# A nanobody against gamma-glutamylcyclotransferase

The starting design was a nanobody (VHH) of 123 residues with no reliably modelled position on its target, gamma-glutamylcyclotransferase from Schizophora flies. All structures and binding outcomes here were computed, with no affinity measurements behind them.

Target sequence: MQKSNYLISMANKFYYFGFGSNMLASRIHIQNPTAKRIGAGRLENYRLDFHTGSKNWLGAPATIVPTPGAHVYGAIWEIDMCNLKDLDDQESVPDGVYIPISVPVHSLTSDSSITCRAYHLTNQPQTEIHDSGAQNNIPFDRQPSKTYLKVLVKGARESGIPEDYVQWLRGIKHNGKEVPAMEEKLELDQVELSF

Starting nanobody: QVQLVESGGGLVQAGGSLRLSCAASESLFSFYYVGWFRQAPGPEREFVATIVIEEDSTYYRNSVKGRFTISRDNAKNTVYLQMNNMKPEDTAVYYCAALTQQDTSSSVAEIYWGQGTQVTVSS

This is the structural model for those sequences.
Amino acid sequence: MQKSNYLISMANKFYYFGFGSNMLASRIHIQNPTAKRIGAGRLENYRLDFHTGSKNWLGAPATIVPTPGAHVYGAIWEIDMCNLKDLDDQESVPDGVYIPISVPVHSLTSDSSITCRAYHLTNQPQTEIHDSGAQNNIPFDRQPSKTYLKVLVKGARESGIPEDYVQWLRGIKHNGKEVPAMEEKLELDQVELSF
Amino acid sequence: QVQLVESGGGLVQAGGSLRLSCAASESLFSFYYVGWFRQAPGPEREFVATIVIEEDSTYYRNSVKGRFTISRDNAKNTVYLQMNNMKPEDTAVYYCAALTQQDTSSSVAEIYWGQGTQVTVSS
Repeated sequence: MQKSNYLISMANKFYYFGFGSNMLASRIHIQNPTAKRIGAGRLENYRLDFHTGSKNWLGAPATIVPTPGAHVYGAIWEIDMCNLKDLDDQESVPDGVYIPISVPVHSLTSDSSITCRAYHLTNQPQTEIHDSGAQNNIPFDRQPSKTYLKVLVKGARESGIPEDYVQWLRGIKHNGKEVPAMEEKLELDQVELSF
Repeated sequence: QVQLVESGGGLVQAGGSLRLSCAASESLFSFYYVGWFRQAPGPEREFVATIVIEEDSTYYRNSVKGRFTISRDNAKNTVYLQMNNMKPEDTAVYYCAALTQQDTSSSVAEIYWGQGTQVTVSS
């Protein structure tokens, strides 16, 4: 049965839940200049995790994995429908890197549920790392780059995500690799990580 | 428990066609997407195609666009992958996967996998 509220919400705009590099406005606007941040959001029963690798970031990018009892914070973006393909292209959907999904996100600004487009990796991690309480135990080939993690931290703060979650992000083990062009472009020199 | 059963795999000559079926143990409308993934010798499964059930939207890996078509039959709770102009690099175990609906924050999304069906393309 088709849900009419999804069709109504897609008239000329849609909502996007970004939990990775697209939490940062200067990053998402490179390819999606019409994106307007609505605020922070919380997605229940998913966990943030990292897997595969990204040549652009020199490390594992973020994903979300269905996980009872866990949660993920991110930014909620309002985007013009004409830029849906641009967002899918940025997420490398045609190359099979991410798969689009629809999720119910609790807006921290409006205190309401917003149905958002989100993306998860095609090749999801098989083991859960962050629930062990040992962020330092992330396998090396699943670690984000230093630059990528800085983007997540800056984007999370910019979006108004709770500080305890931001501190958790700062403590994620990274592989030490930097992407100098992105460090400069996104002004990441003042972002501090715990490692 | 949701069960997904793949069928239709086998040996095909390069340039040939094959149709895979994925029969679900419940209505397709309990799923957000149903899709096909494949694994050749190596560590990673790769995305092939998905269909978003409510939207009837389809997504394809670039390397299969124009050759593969995902479709469904709601009455039979079945999703199909029609594979045309097959190439040796299409050789893999093909898996059906489905992500359940998550309509509310209290519901739990799950992804279910089939057992896989072997597809071999000979030159």

Residues are numbered sequentially along each chain, without an antibody numbering scheme. Each trial made one or two swaps in the incumbent, the best design so far, and was compared with it.

## Trial 1

Y33L/S105N was predicted to bind worse. It removed an aromatic ring from CDR1 and put an amide in CDR3. Neither design had a dependable pose, so contacts could not explain the difference.

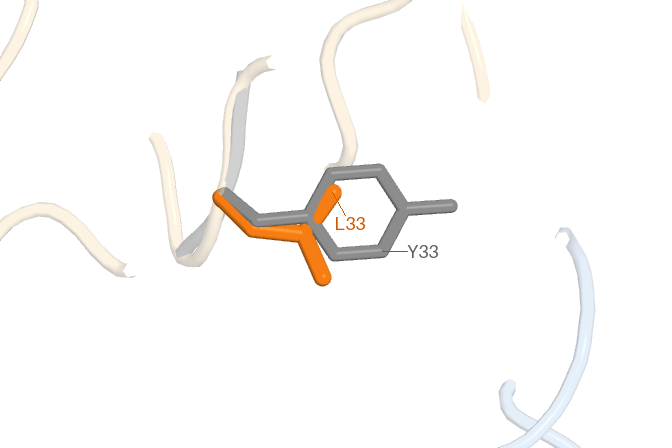
Y33L in superposed designs, with no target residue near enough to draw; close-ups show old side chains gray, new ones orange and target residues blue. Dashes in these pictures mark polar contacts in a single prediction; some don't hold up in repeat predictions, and the text doesn't count them.

## Trial 2

Predicted affinity fell with Q102V/V108N. One CDR3 position became hydrophobic and another polar, but the nanobody's placement remained uncertain, leaving no structural explanation.

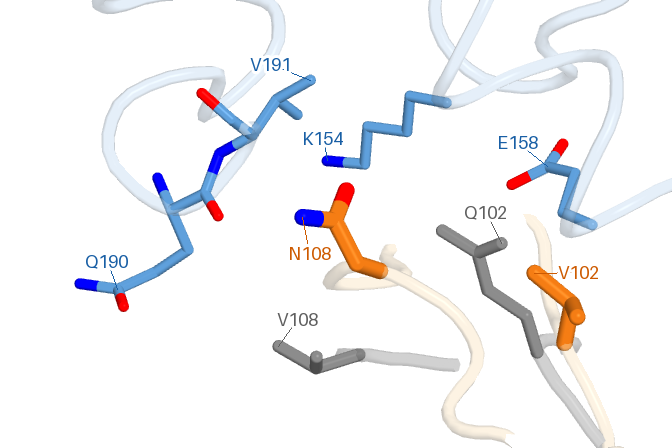
Q102V/V108N in superposed designs, with target K154, E158, Q190 and V191.

## Trial 3

E55I/A109G was computed to be unfavorable. It took a negative charge from CDR2 and a methyl group from CDR3. Without a trustworthy pose, neither swap could be tied to an interaction.

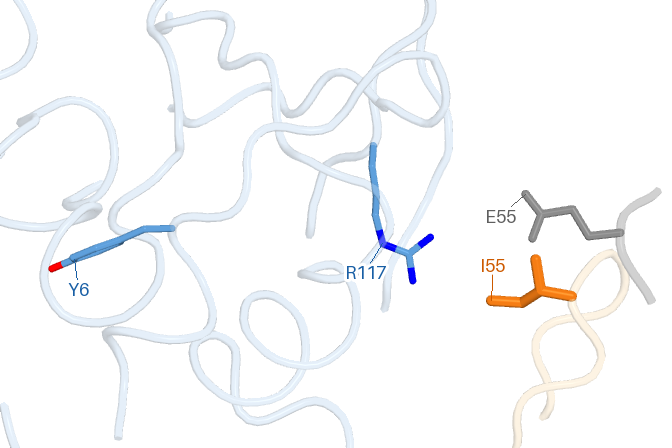
E55I with target Y6 and R117.

## Trial 4

V108L was predicted to diminish binding. The swap lengthened a hydrophobic CDR3 side chain by one carbon. The pose was still unresolved, and the starting design remained the incumbent.

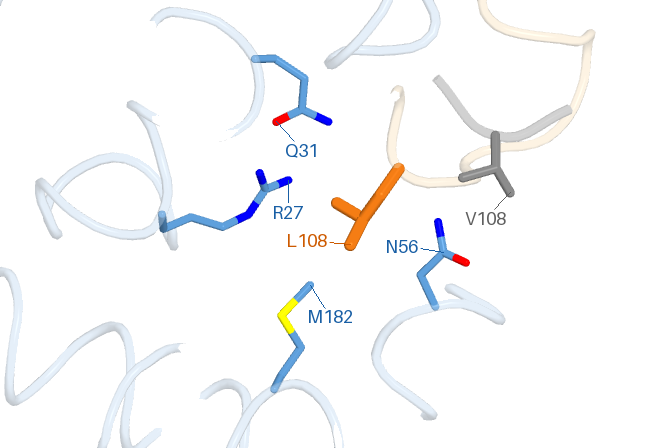
V108L in superposed designs, with target R27, Q31, N56 and M182.

## Trial 5

Q101R was predicted to bind better and became the incumbent. The nanobody now had a defined pose, yet its new CDR3 arginine made no persistent contact with the target. Any benefit was presumably indirect, perhaps through the loop's conformation.

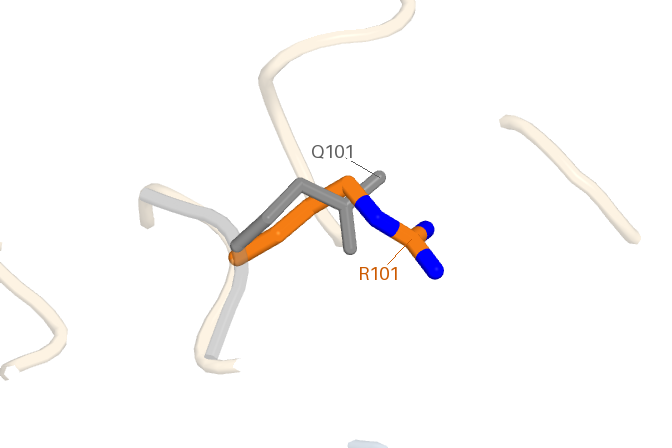
Q101R, with no target residue near enough to draw.

## Trial 6

Predicted affinity fell sharply with Q102R/A109T. In the incumbent's CDR3, Q102 hydrogen-bonded to the backbone of target E44 and lay against Y46 and P104, while A109 met target P66. The variant had no reliable pose. Both replacements were bulkier and may have crowded this patch, though their effects could not be separated.

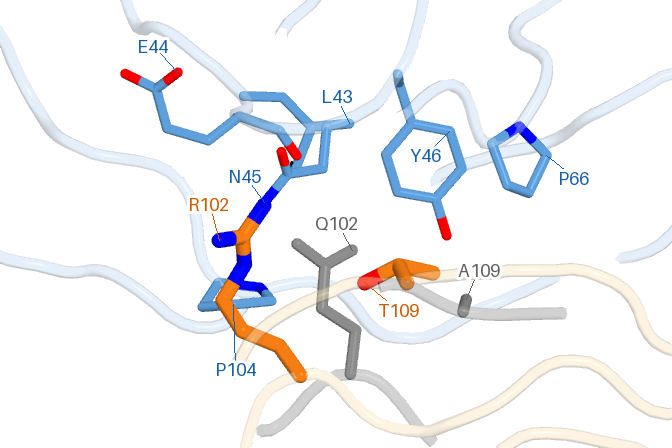
Q102R/A109T with target E44, N45, Y46, P66 and P104.

## Trial 7

Y33V/V52L was predicted to bind far worse. Binder Y33 had rested against target I99, I101 and H120, also hydrogen-bonding to the histidine, while V52 in CDR2 only grazed target P100. The defined pose disappeared. Valine has neither tyrosine's reach nor its hydroxyl, a plausible cause, although the larger leucine at 52 may have contributed.

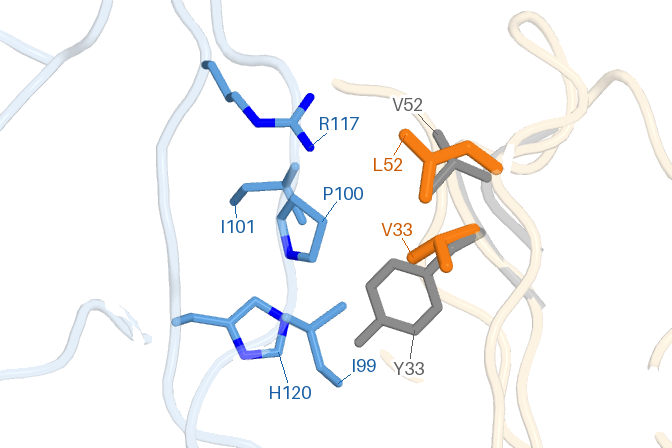
Y33V/V52L in superposed designs, with target I99, P100, I101 and H120.

## Trial 8

Y33R/L99Q was computed to be strongly unfavorable. Besides replacing the tyrosine, it altered CDR3 residue L99, which had brushed target I101 and H120. The variant could not be placed reliably. Together, a charge and an amide probably made poor partners for the target's isoleucines.

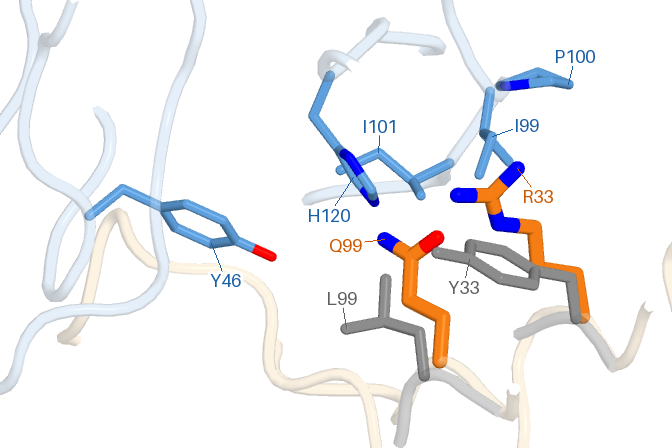
Y33R/L99Q in superposed designs, with target Y46, I99, I101 and H120.

## Trial 9

Y32E was predicted to boost binding greatly and joined Q101R in the incumbent. The CDR1 tyrosine had touched target S102 and hydrogen-bonded to its backbone. Glutamate kept both interactions and also lay against target I101. A slimmer, flexible side chain may have fitted this strand better, although the modest change in contacts hardly explained so large a gain.

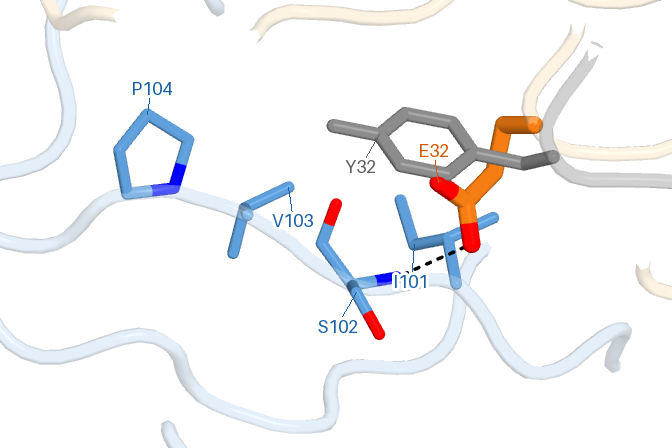
Y32E with target I101, S102, V103 and P104.

## Trial 10

S106N was predicted to bind worse. The CDR3 serine had lightly touched target N45, whereas asparagine found no lasting partner. Neighboring S105 lost its contact with target E44 and its backbone hydrogen bond to N45, and V108 also left N45. Binder T50 gained contact with target I99, but the swap appeared to have unsettled CDR3.

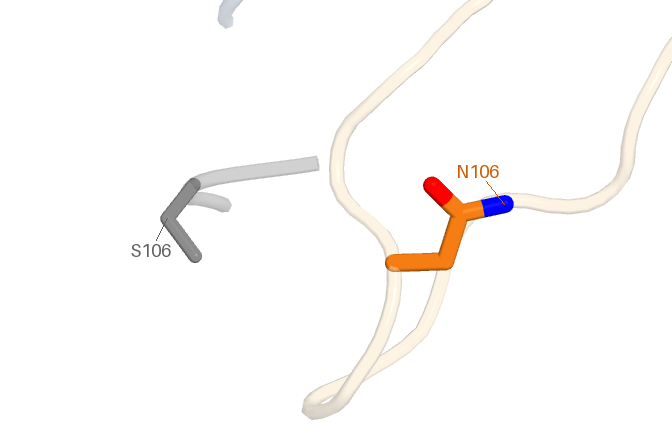
S106N in superposed designs, with no target residue near enough to draw.

## Trial 11

Predicted affinity dropped steeply with Y33Q. Glutamine preserved the hydrogen bond to target H120 but lost the ring's packing against I99, I101 and H120. The pose shifted, and framework residues F37, E44 and F47 lost contacts with target T122, N123 and G96, respectively. This single swap suggested that position 33 needed the ring's broad surface, and that a hydrogen bond alone was insufficient.

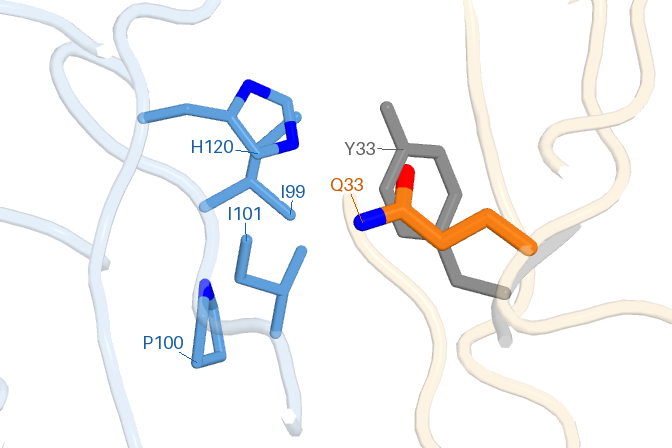
Y33Q with target I99, P100, I101 and H120.

## Trial 12

E55D was predicted to diminish binding severely. The CDR2 glutamate had formed a salt bridge with target R117, while aspartate made no steady contact. Binder E44 and F47 also lost their hold on target N123 and I99, respectively. Aspartate carries the same charge but is one methylene shorter, so it probably could not reach the arginine.

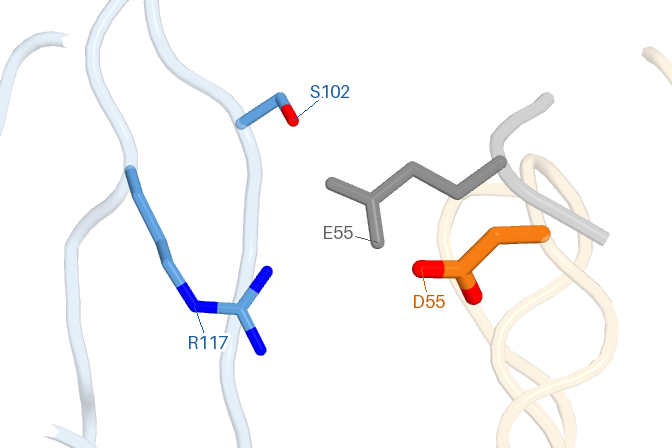
E55D with target S102 and R117.

## Trial 13

Y33P/I111L was predicted to bind much worse. Binder I111, in CDR3, had no regular target partner, whereas Y33 had engaged target I99, I101 and H120. No dependable pose remained. Proline, which removes the ring and constrains the backbone, was the likelier cause, but neither swap was tested alone.

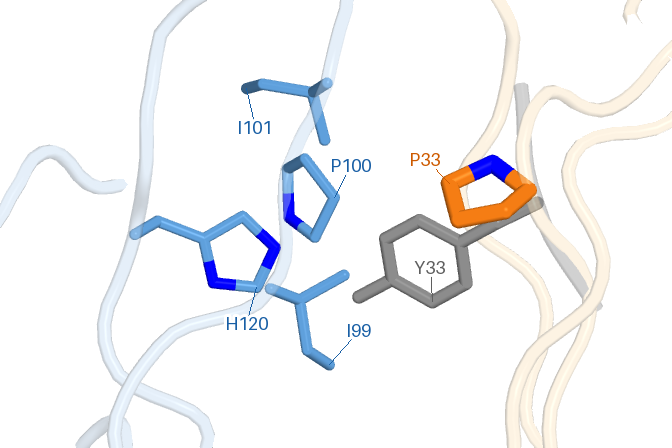
Y33P in superposed designs, with target I99, P100, I101 and H120.

## Trial 14

Q102F was computed to be highly unfavorable. Phenylalanine kept contact with target P104 and reached S102, V103 and T115, but gave up Y46 and the hydrogen bond to the E44 backbone. The pose shifted, rearranging framework contacts and bringing binder T50 and V52 against target I99 and P100. The added packing apparently could not replace the glutamine's polar anchor.

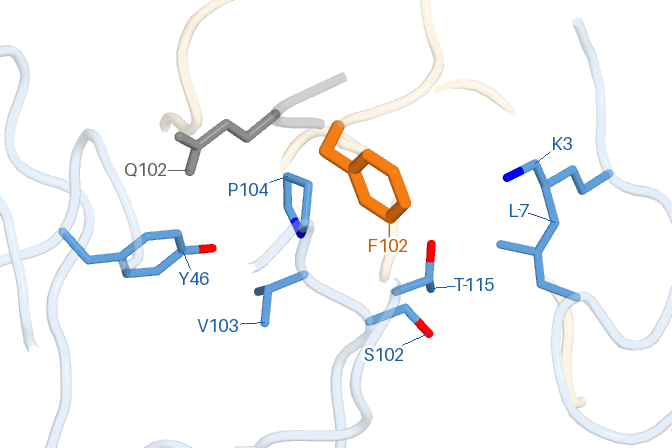
Q102F with target Y46, S102, V103, P104 and T115.

## Trial 15

Predicted affinity fell a long way with E32Y/T104S. The restored tyrosine touched target I101 and S102 but lacked the glutamate's hydrogen bond to the S102 backbone. CDR3 position 104 merely skimmed target P104 before and after. Despite new contacts from binder E44 and L99, the salt bridge from binder E55 to target R117 was lost. Given trial 9, the reversal at 32 was probably the main cause.

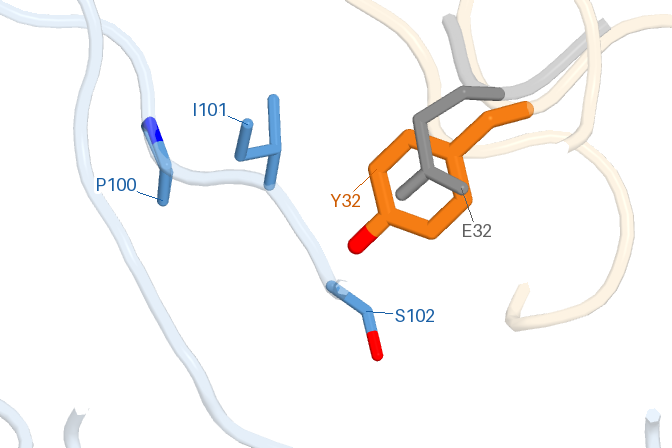
E32Y with target P100, I101 and S102.

## Trial 16

S107R/I111Q left predicted binding about the same, and the incumbent stayed. A backbone hydrogen bond from binder S107 to target N45 disappeared, and neither new CDR3 side chain engaged the target consistently. Several framework contacts were lost, while binder V52, K65 and T104 gained interactions with target P100, P94 and P104, respectively. These changes may have offset one another.

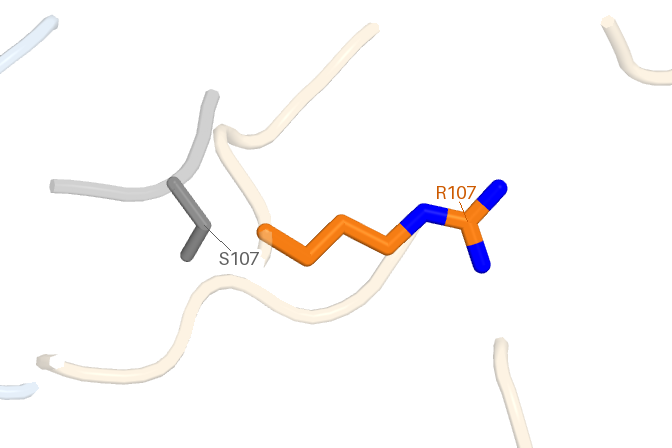
S107R, with no target residue near enough to draw.

## Trial 17

Y59V/I111F was predicted to bind better, and both swaps were carried forward. In CDR2, Y59 had contacted target V93 and P100 and hydrogen-bonded to R117; valine retained only V93. Position 111 still had no stable target partner. Binder T50 and V52 settled against target I99 and P100, and the F47 backbone hydrogen-bonded to target N123.

The smaller valine may have let CDR2 sit closer, though neither swap could be credited alone. Binder F37, E44 and F47 lost the same contacts as in trial 11, suggesting that those were dispensable.

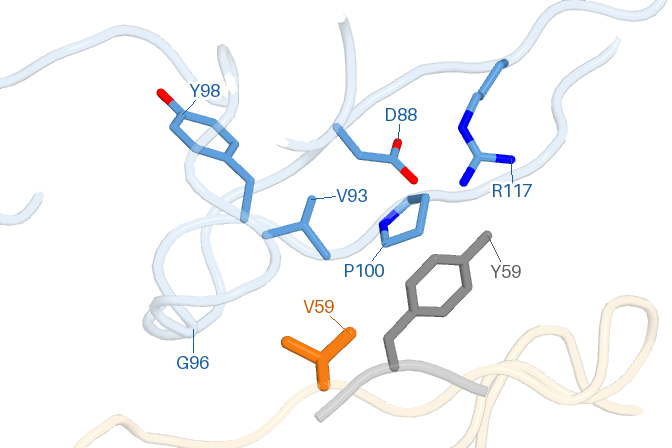
Y59V with target V93, G96, Y98, P100 and R117.

## Trial 18

T50E was computed to be very unfavorable. The CDR2 threonine had sat against target I99, and with glutamate the pose became unreliable. A longer, charged side chain was probably costly to bury beside that hydrophobic residue.

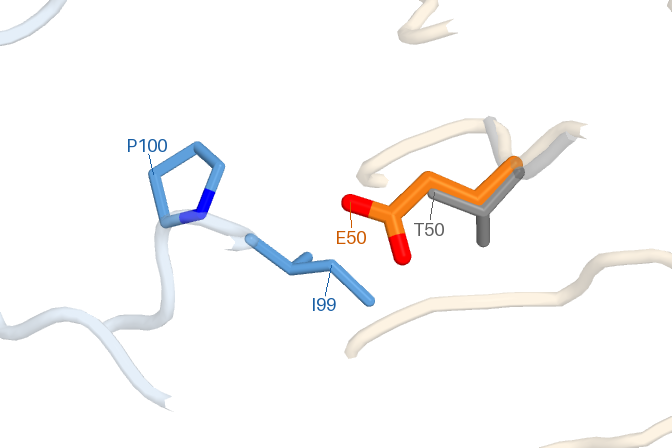
T50E in superposed designs, with target I99 and P100.

## The final design

The best design came from trial 17 and carried Y32E/Y59V/Q101R/I111F. It had a confidently modelled interface and was predicted to bind far better than the start.

Final nanobody: QVQLVESGGGLVQAGGSLRLSCAASESLFSFEYVGWFRQAPGPEREFVATIVIEEDSTVYRNSVKGRFTISRDNAKNTVYLQMNNMKPEDTAVYYCAALTRQDTSSSVAEFYWGQGTQVTVSS

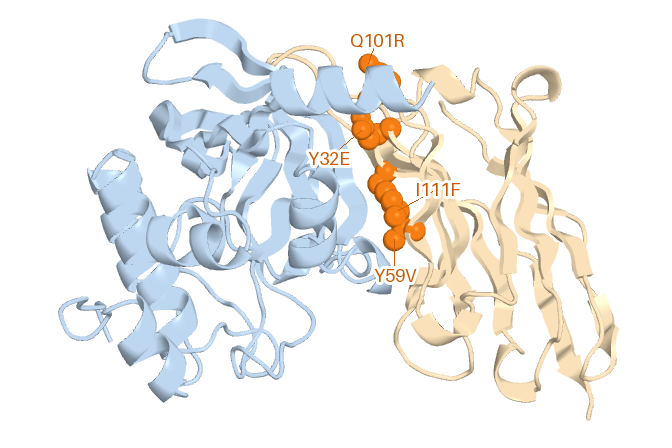
The final complex, with the target pale blue, the binder pale orange and side chains that differ from the start as orange spheres.

## What this target wants from a binder

The predictions favored a binder that covered the target's I99–S102 strand. Tyrosine at binder position 33 supplied both a ring for target I99 and I101 and a hydrogen bond to H120. Glutamate suited position 32, beside the S102 backbone, and position 55, where its length reached R117. Compact, uncharged T50, V52 and V59 met target I99, P100 and V93, although V59 was tested only together with F111.

In CDR3, the predictions favored glutamine at 102 for the target's E44 backbone, serine at 106, and arginine at 101 despite its lack of steady contact. The backbones of S105 and S107 bonded to target N45, while V108 and A109 covered the patch around N45, Y46, P66 and P68. Framework residues F47, Y60, N62 and K65 completed the interface at target T122–N123 and P94–G96.

The computed outcomes argued against removing the ring at 33, restoring one at 32, shortening the acid at 55, placing glutamate at 50, or trading the amide at 102 for hydrophobic bulk.